This site on a DUF3194 domain-containing protein from a Candidatus Bathyarchaeota archaeon poses a mixed chemical problem. A helix bearing both acidic and hydrophobic side chains lies beside a strand, so the antibody Fv must accommodate charge, nonpolar surface and polar backbone within one patch. The structures and binding effects described here are model predictions, and experiments might show something different.

Target: MTERRTSLSALTYEELERICDIAEEAARKYIVSKVPKEGISDLTISVSLESSESLNINVDVEVRLSPIYGNVNVKELVRGSVKAAFKAVEKHLSSIRRMSHEQCGVHTKN

Starting Fv: VH: EVQLVESGGGLVQPGGSLRLSCAASGYTLRNYPIHWVRQAPGKGLEWIGGIGTYFPIKIFSPKFKGRFTISADTSKNTAYLQMNSLRAEDTAVYYCARLEKGIGFDYWGQGTLVTVSS VL: DIQMTQSPSSLSASVGDRVTITCRASSSVDGLKVHWYQQKPGKAPKLLIYSASTLQSGVPSRFSGSRSGTDFTLTISSLQPEDFATYYCQQLYTGATFGQGTKVEIK

Predicted complex (target, then binder):
């Protein structure tokens, strides 16, 4: 279970859900890029988010592989998937900041 | 048929703790955020925070972060408000309300009274 | 968060009067969604109007809502005895913030 904190302007509920979707999809995509779907016995990706004065994102990944993939390092697989999730979220948050700056620039003289 | 029922209110001393429950029926809690709103006697509505749907997304009014926490148990179709370090000014009726996105708080519970007094 | 300043804090009117209640948002945001609630004594609030101007199901057509910039208005075109209540606006763009409330008394 890994937690990251970022300071951002308040986001809409829809944007918070989008962030969670992005994290989950990136984690899943990473795992299936390393192990075929047939080799995954169970995969649970839990994303949670707390928003107040700051944004706190928690990504927890649990994976069980079929015995045929017993030599795969599950801890490294999970760590990589969590890193991929946070990387995708950070990229998206940077995109939101650029969009917000463009909207502020439209409201103010550029 | 949609119903929200708060419970767990009562008398508590300053510095104490109390956990409120919001039992939902007629729909699946996981599909709609639940928010907590309180109203001190003779006062207006004050938003505390909410907990999201498919993803556990918690949003808090800055005023309540740290003393109050919100959780949900989807297997029991129930949301919770944990209140710690209670003070006299926390005396209020506590409501839970369902958020329908794009519409607002479309269903409310009846409220449960919390009295913080020595 | 966006603050909602509601006015007046109370008013008295006669049956049949047109009543207007105003909320002002602290920020001008295009996606700002403002909702209106009615609360009668001893009862939970009840949603009247969502997204500034759309009536919730079962709400009489004498209620209407509008937006002009950061100003949001609830109007009751012909006040009825059952409209005695306190009215609240609420923003749901970021978090949730209520106005202070307007108590409507019928003479």
């Amino acid at each position: 279970m890994t937690e990251r904190r970022t300071s951002l302007s308040a986001l809409t509920y829809e944007e918070l859900e989008r962030i969670c979707d992005i994290a989950e999809e990136a984690a899943r995509k990473y795992i299936v890029s390393k192990v075929p779907k047939e080799g995954i016995s169970d995969l649970t990706i839990s994303v949670s988010l707390e928003s107040s004065e700051s944004l706190n994102i928690n990504v927890d990944v649990e994976v069980r592989l079929s015995p045929i993939y017993g030599n795969v390092n599950v801890k490294e697989l999970v760590r990589g998937s969590v890193k991929a999730a946070f990387k995708a979220v950070e990229k998206h948050l940077s995109s939101i900041r650029r969009m917000s700056h463009e909207q502020c620039g439209v409201h103010t003289k550029n | 048929e949609v119903q929200l029922v708060e419970s767990g209110g009562g008398l508590v001393q300053p510095g104490g703790s109390l956990r409120l429950s919001c039992a939902a029926s007629g729909y699946t809690l996981r599909n709609y955020p639940i928010h907590w709103v309180r109203q001190a006697p003779g006062k207006g509505l004050e938003w505390i925070g909410g907990i999201g749907t498919y993803f556990p997304i918690k949003i808090f009014s800055p005023k309540f972060k740290g003393r109050f926490t919100i959780s949900a148990d989807t297997s029991k179709n129930t949301a919770y408000l944990q209140m710690n370090s209670l003070r006299a000014e926390d005396t209020a009726v506590y409501y839970c309300a369902r958020l329908e996105k794009g519409i607002g708080f479309d269903y409310w519970g009846q409220g449960t009274l919390v009295t913080v007094s020595s | 968060d966006i603050q909602m300043t509601q006015s007046p804090s109370s008013l008295s009117a006669s049956v049949g009067d047109r009543v207007t209640i105003t909320c002002r948002a602290s920020s001008s945001v295009d996606g700002l969604k403002v909702h209106w609630y009615q609360q009668k004594p001893g009862k939970a609030p009840k949603l009247l109007i969502y997204s500034a101007s759309t009536l919730q199901s079962g709400v009489p057509s004498r209620f209407s809502g509008s937006r002009s910039g950061t100003d949001f208005t609830l109007t009751i075109s012909s006040l009825q005895p059952e409209d005695f209540a306190t009215y609240y606006c609420q923003q749901l763009y970021t978090g949730a913030t209520f106005g202070q409330g307007t108590k409507v008394e019928i003479k």

Numbering is sequential along each chain. At the start, heavy-chain Pro56, Lys58 and Phe60 pair backbone to backbone with target Leu49 and Ser51, while heavy-chain Phe55, Ile57 and Ile59 lie against the helix.

## Candidate 1

With heavy-chain Phe55Pro and Ile57Leu, predicted affinity falls sharply. The phenylalanine covers target Cys20, Asp21 and Val47, and the isoleucine sits among target Tyr13, Leu16, Glu17, Cys20 and Leu49. The mutant cannot be placed reliably, so disruption of this packing is only an inference.

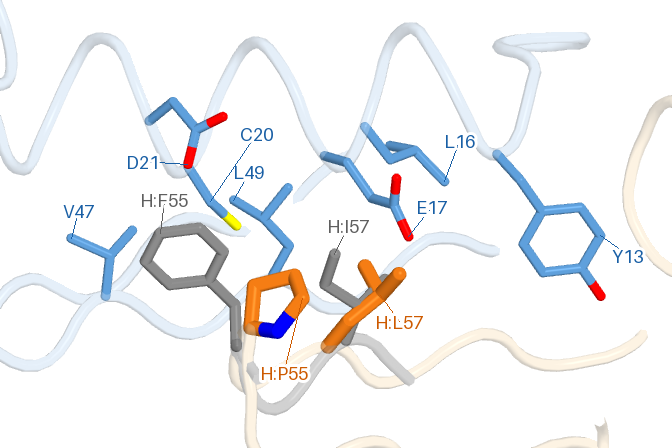
Heavy-chain Phe55Pro and Ile57Leu near target Tyr13, Cys20 and Val47, with old side chains gray, new ones orange and target residues blue. Throughout, dashed lines are the polar contacts of just the one model drawn; the text follows the consensus of the predictions, so the two can differ.

## Candidate 2

Heavy-chain Tyr54Arg with light-chain Ser28Tyr is computed to be favorable, and both carry forward. Heavy-chain Tyr54 has no lasting contact, whereas arginine forms a salt bridge with target Asp21. Light-chain position 28 stays off the target, so complementing the acidic helix is the likelier explanation, though it is not isolated. Elsewhere, light-chain Lys33 gains a salt bridge to target Glu14, and heavy-chain Lys65 loses its hydrogen bond to target Ser52.

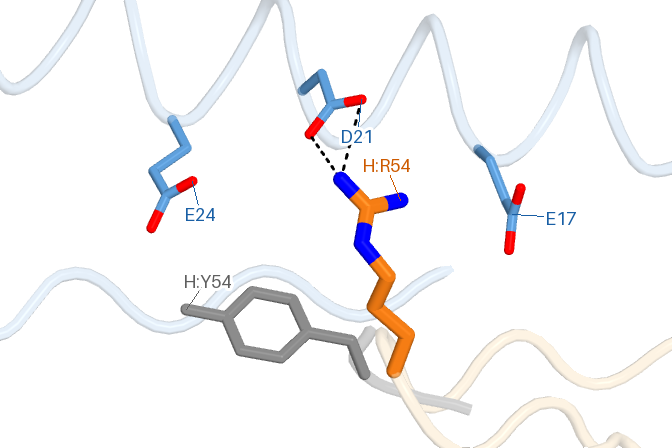
Heavy-chain Tyr54Arg beside target Glu17, Asp21 and Glu24.

## Candidate 3

Heavy-chain Thr53Tyr and Arg54Tyr join light-chain Tyr93Gln, and computed binding goes down. The salt bridge to target Asp21 gives way to a glancing contact with Glu17, while heavy-chain position 53 still only grazes target Tyr13. The glutamine adds a backbone hydrogen bond to target Thr12, but the lost charge pair plausibly outweighs it.

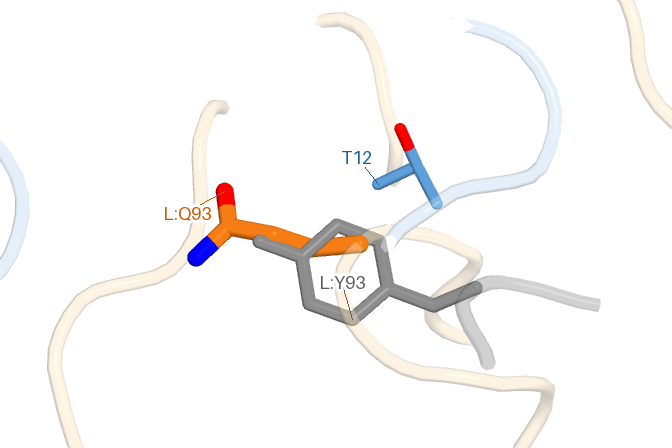
Light-chain Tyr93Gln beside target Thr12.

## Candidate 4

Heavy-chain Pro33Gly plus light-chain Thr94Val is computed to be unfavorable. Glycine gives up proline's faint contact with target Tyr13 and may loosen the loop. Valine meets target Ser9 instead of Ala10, and heavy-chain Ile59 leaves target Leu16.

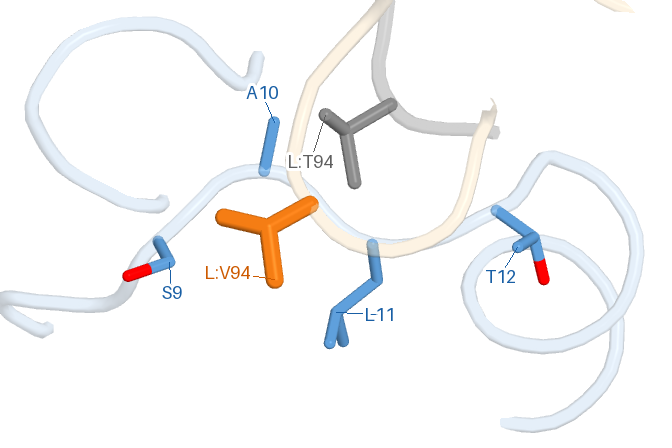
Light-chain Thr94Val along target Ser9 to Thr12.

## Candidate 5

After heavy-chain Phe55Val and light-chain Tyr93Lys, predicted affinity falls. Valine keeps target Cys20 but seems too short to reach Asp21 and Val47. Lysine trades tyrosine's packing against target Thr12 for marginal contacts nearby, and the salt bridge from light-chain Lys33 to target Glu14 disappears. Either mutation could be responsible.

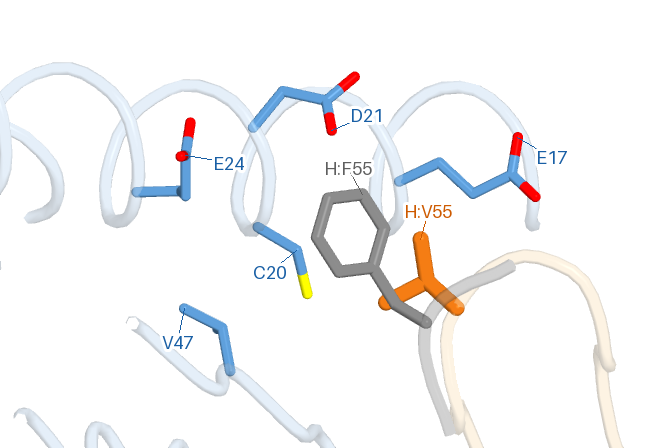
Heavy-chain Phe55Val near target Cys20, Asp21 and Val47.

## Candidate 6

Light-chain Thr94Val alone leaves computed binding about level and is not kept. Valine retains target Ala10 and adds Leu11, while heavy-chain Ile59 again loses target Leu16. This points to heavy-chain Pro33Gly as the likely liability in candidate 4.

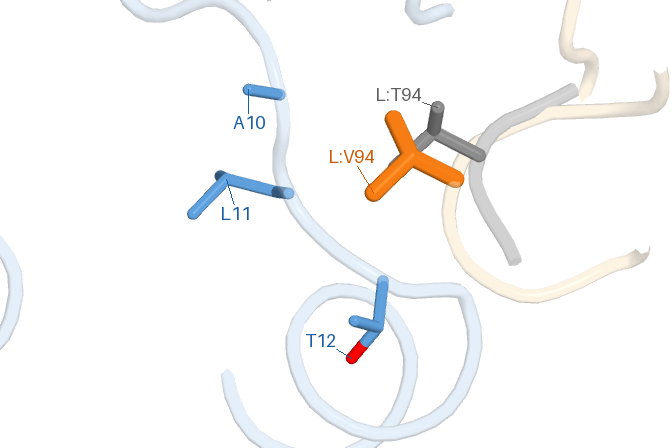
Light-chain Thr94Val beside target Ala10, Leu11 and Thr12.

## Candidate 7

Combining heavy-chain Thr53Met and Ile57Phe with light-chain Thr94Asn is computed to be strongly unfavorable. No dependable complex emerges. An aromatic ring may be too bulky for the isoleucine's niche between helix and strand, but the three effects cannot be separated.

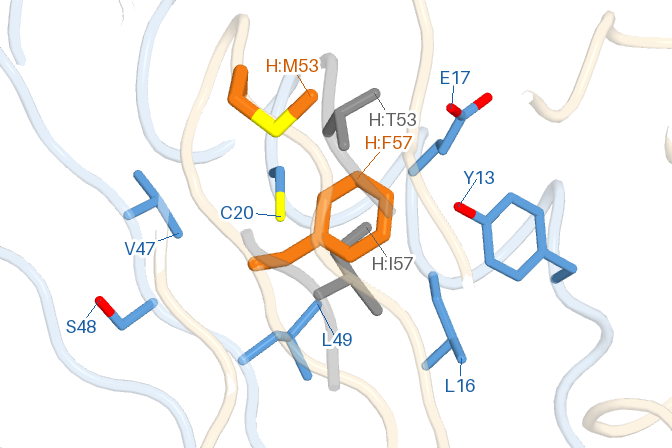
Heavy-chain Ile57Phe and Thr53Met near target Tyr13, Leu16, Cys20 and Leu49.

## Candidate 8

Heavy-chain Phe55Ile, Ile57Met and Ile59Arg send computed binding far down. The complex is again too uncertain to read. All three original side chains pack against the helix, and arginine would bring charge to where heavy-chain Ile59 meets target Tyr13 and Leu16, probably at a desolvation cost.

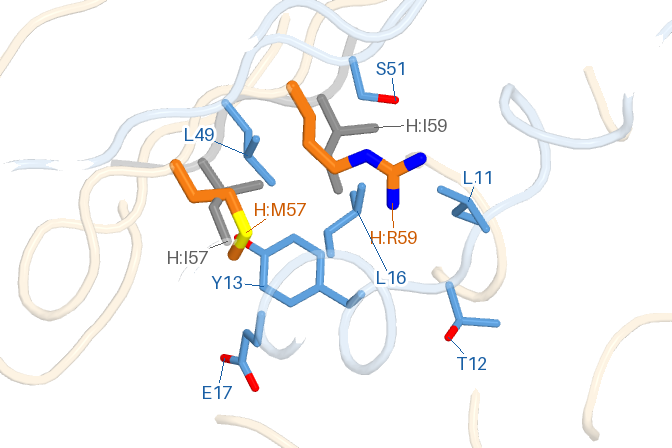
Heavy-chain Ile57Met and Ile59Arg near target Tyr13, Leu16 and Leu49.

## Candidate 9

With heavy-chain Lys58Gly and Ile59Pro, predicted affinity falls steeply. The Fv docks differently, without the lysine's backbone hydrogen bonds to target Leu49 and Ser51, and proline keeps target Tyr13 but not Leu16. Flexible glycine and constrained proline are both poor strand formers, which probably undoes the pairing.

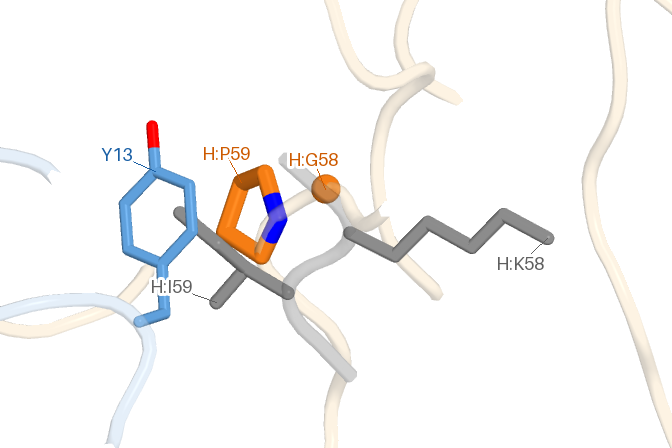
Heavy-chain Lys58Gly and Ile59Pro near target Tyr13, with the old binder laid onto the new pose.

## Candidate 10

Heavy-chain Asn31Ser and Phe55Tyr come with light-chain Thr94Gly, and predicted affinity rises, making this the best design so far. Tyrosine preserves the ring's packing and adds a hydrogen bond to target Asp21. Glycine exchanges packing against target Ala10 for a backbone hydrogen bond with Leu11, perhaps because it can approach more closely. Either could contribute, whereas heavy-chain position 31 makes no stable contact. Light-chain Lys33 meanwhile swaps its salt bridge to target Glu14 for contact with Thr12.

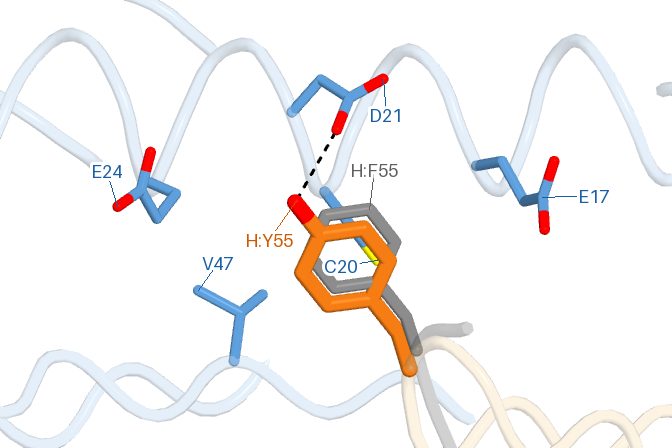
Heavy-chain Phe55Tyr beside target Cys20, Asp21 and Val47.

## Candidate 11

Heavy-chain Pro56Ile is computed to be favorable and carries forward. The backbone hydrogen bond to target Leu49 persists, packing against target Ser48 goes, and heavy-chain Lys65 regains its bond to target Ser52. The local contacts do not explain the gain, though isoleucine's preference for extended backbone may suit the strand pairing.

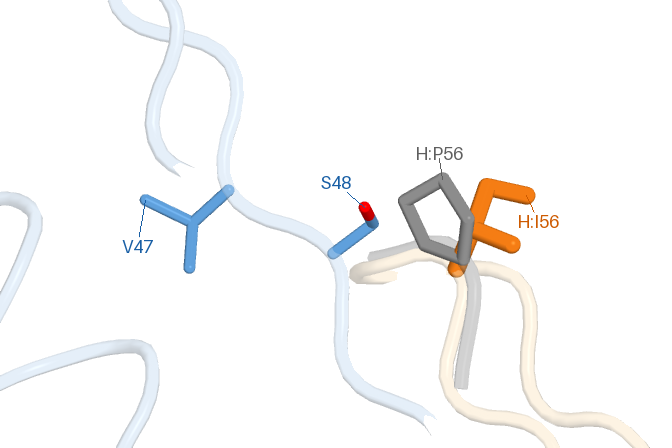
Heavy-chain Pro56Ile beside target Val47 and Ser48.

## Candidate 12

Heavy-chain Tyr55Phe with light-chain Tyr28Trp leaves predicted affinity essentially unchanged, and neither is kept. Phenylalanine loses the hydrogen bond to target Asp21 but retains the packing and reaches target Glu24. Light-chain position 28 remains out of contact. The ring therefore seems to matter more than its hydroxyl.

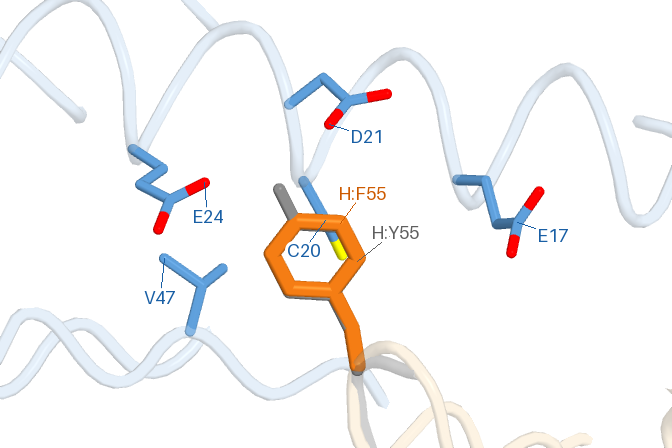
Heavy-chain Tyr55Phe near target Cys20, Asp21, Glu24 and Val47.

## Candidate 13

With heavy-chain Tyr55Arg and Ile56Pro, computed binding goes down sharply. Arginine forms salt bridges with target Asp21 and Glu24 but loses Val47. Proline recovers target Ser48 while reversing a favorable mutation, which probably explains part of the drop. The rest suggests that charge pairs cannot replace an aromatic ring spanning helix and strand.

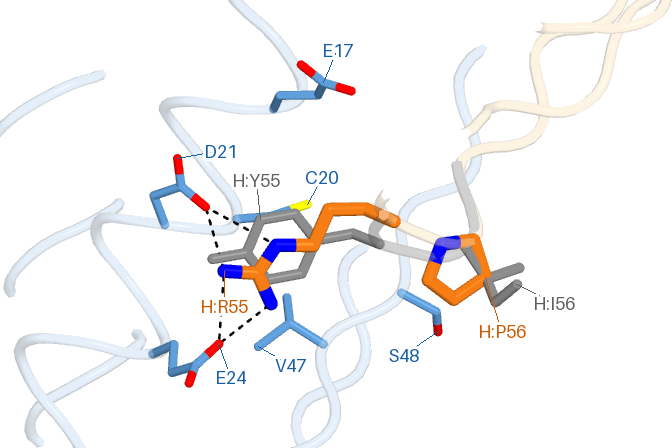
Heavy-chain Tyr55Arg and Ile56Pro near target Asp21, Glu24, Val47 and Ser48.

## Candidate 14

Heavy-chain Tyr55Phe and Gly102Leu, together with light-chain Tyr93Pro, are computed to be unfavorable. Leucine loses glycine's backbone hydrogen bond to target Glu14, and proline only brushes target Ala10, where tyrosine packs. The phenylalanine behaves as in candidate 12, so the other two mutations are the likelier causes.

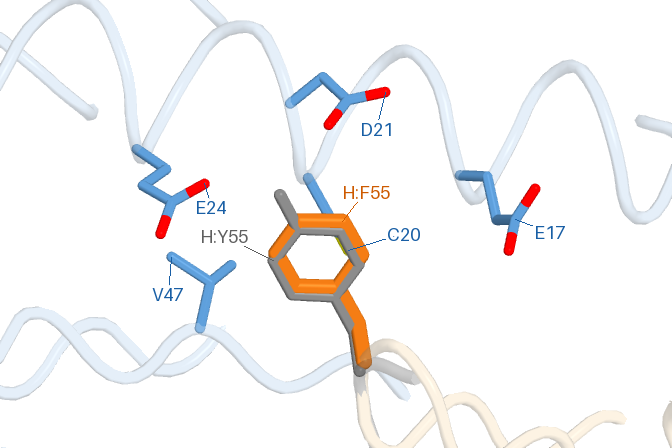
Heavy-chain Tyr55Phe beside target Cys20, Asp21 and Glu24.

## Candidate 15

Light-chain Tyr93Val makes little difference to computed binding and is not kept. Valine retains target Ala10 and adds Leu11 and Thr12, so this position apparently does not require a ring.

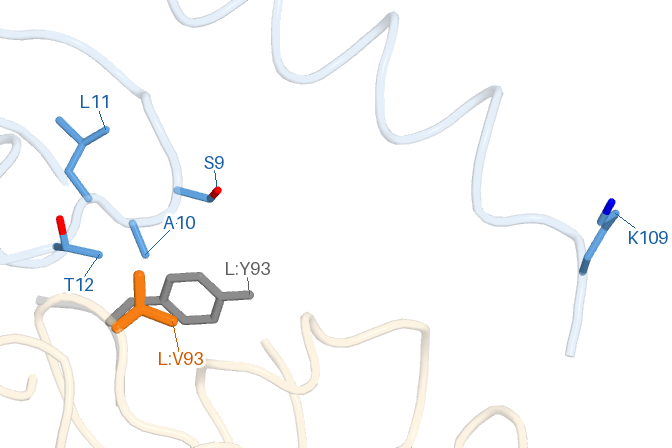
Light-chain Tyr93Val near target Ala10, Leu11 and Thr12.

## What the target wants

Candidate 11 is the best overall, with predicted affinity far above the start and a confidently modelled interface. It carries heavy-chain Asn31Ser, Tyr54Arg, Phe55Tyr and Pro56Ile, plus light-chain Ser28Tyr and Thr94Gly.

Final Fv: VH: EVQLVESGGGLVQPGGSLRLSCAASGYTLRSYPIHWVRQAPGKGLEWIGGIGTRYIIKIFSPKFKGRFTISADTSKNTAYLQMNSLRAEDTAVYYCARLEKGIGFDYWGQGTLVTVSS VL: DIQMTQSPSSLSASVGDRVTITCRASSYVDGLKVHWYQQKPGKAPKLLIYSASTLQSGVPSRFSGSRSGTDFTLTISSLQPEDFATYYCQQLYGGATFGQGTKVEIK

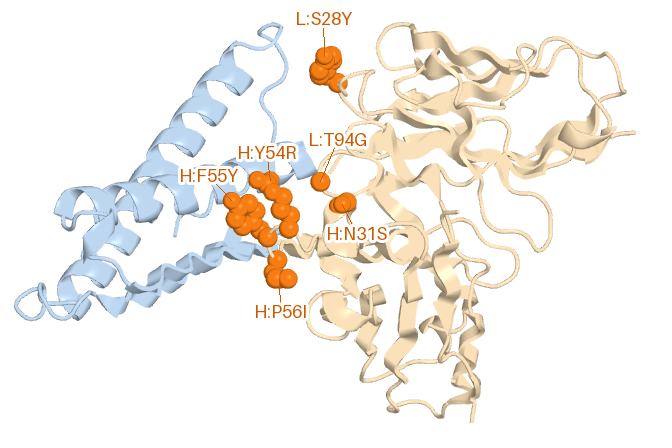
The final complex, with the target pale blue, the binder pale orange and side chains that differ from the start as orange spheres.

The predictions favor a strand-like heavy-chain segment whose backbone at positions 56, 58 and 60 pairs with target Leu49 and Ser51, with isoleucine preferred to proline at 56. The hydrophobic core comes from an aromatic ring at heavy-chain position 55, over target Cys20 and Val47, and from heavy-chain Ile57 and Ile59 against the helix. Every candidate that alters either isoleucine fares far worse, although none alters it alone.

Around that core, they favor positive charge at heavy-chain Arg54 and Lys101, facing the acidic patch of target Glu17 and Asp21. Glycines at heavy-chain 102 and light-chain 94 appear to suit backbone bonding to target Glu14 and Leu11, respectively, and heavy-chain Pro33 seems worth keeping beside target Tyr13. The predictions argue against putting strand breakers into the paired segment, shrinking the aromatic ring, or trading core packing for salt bridges.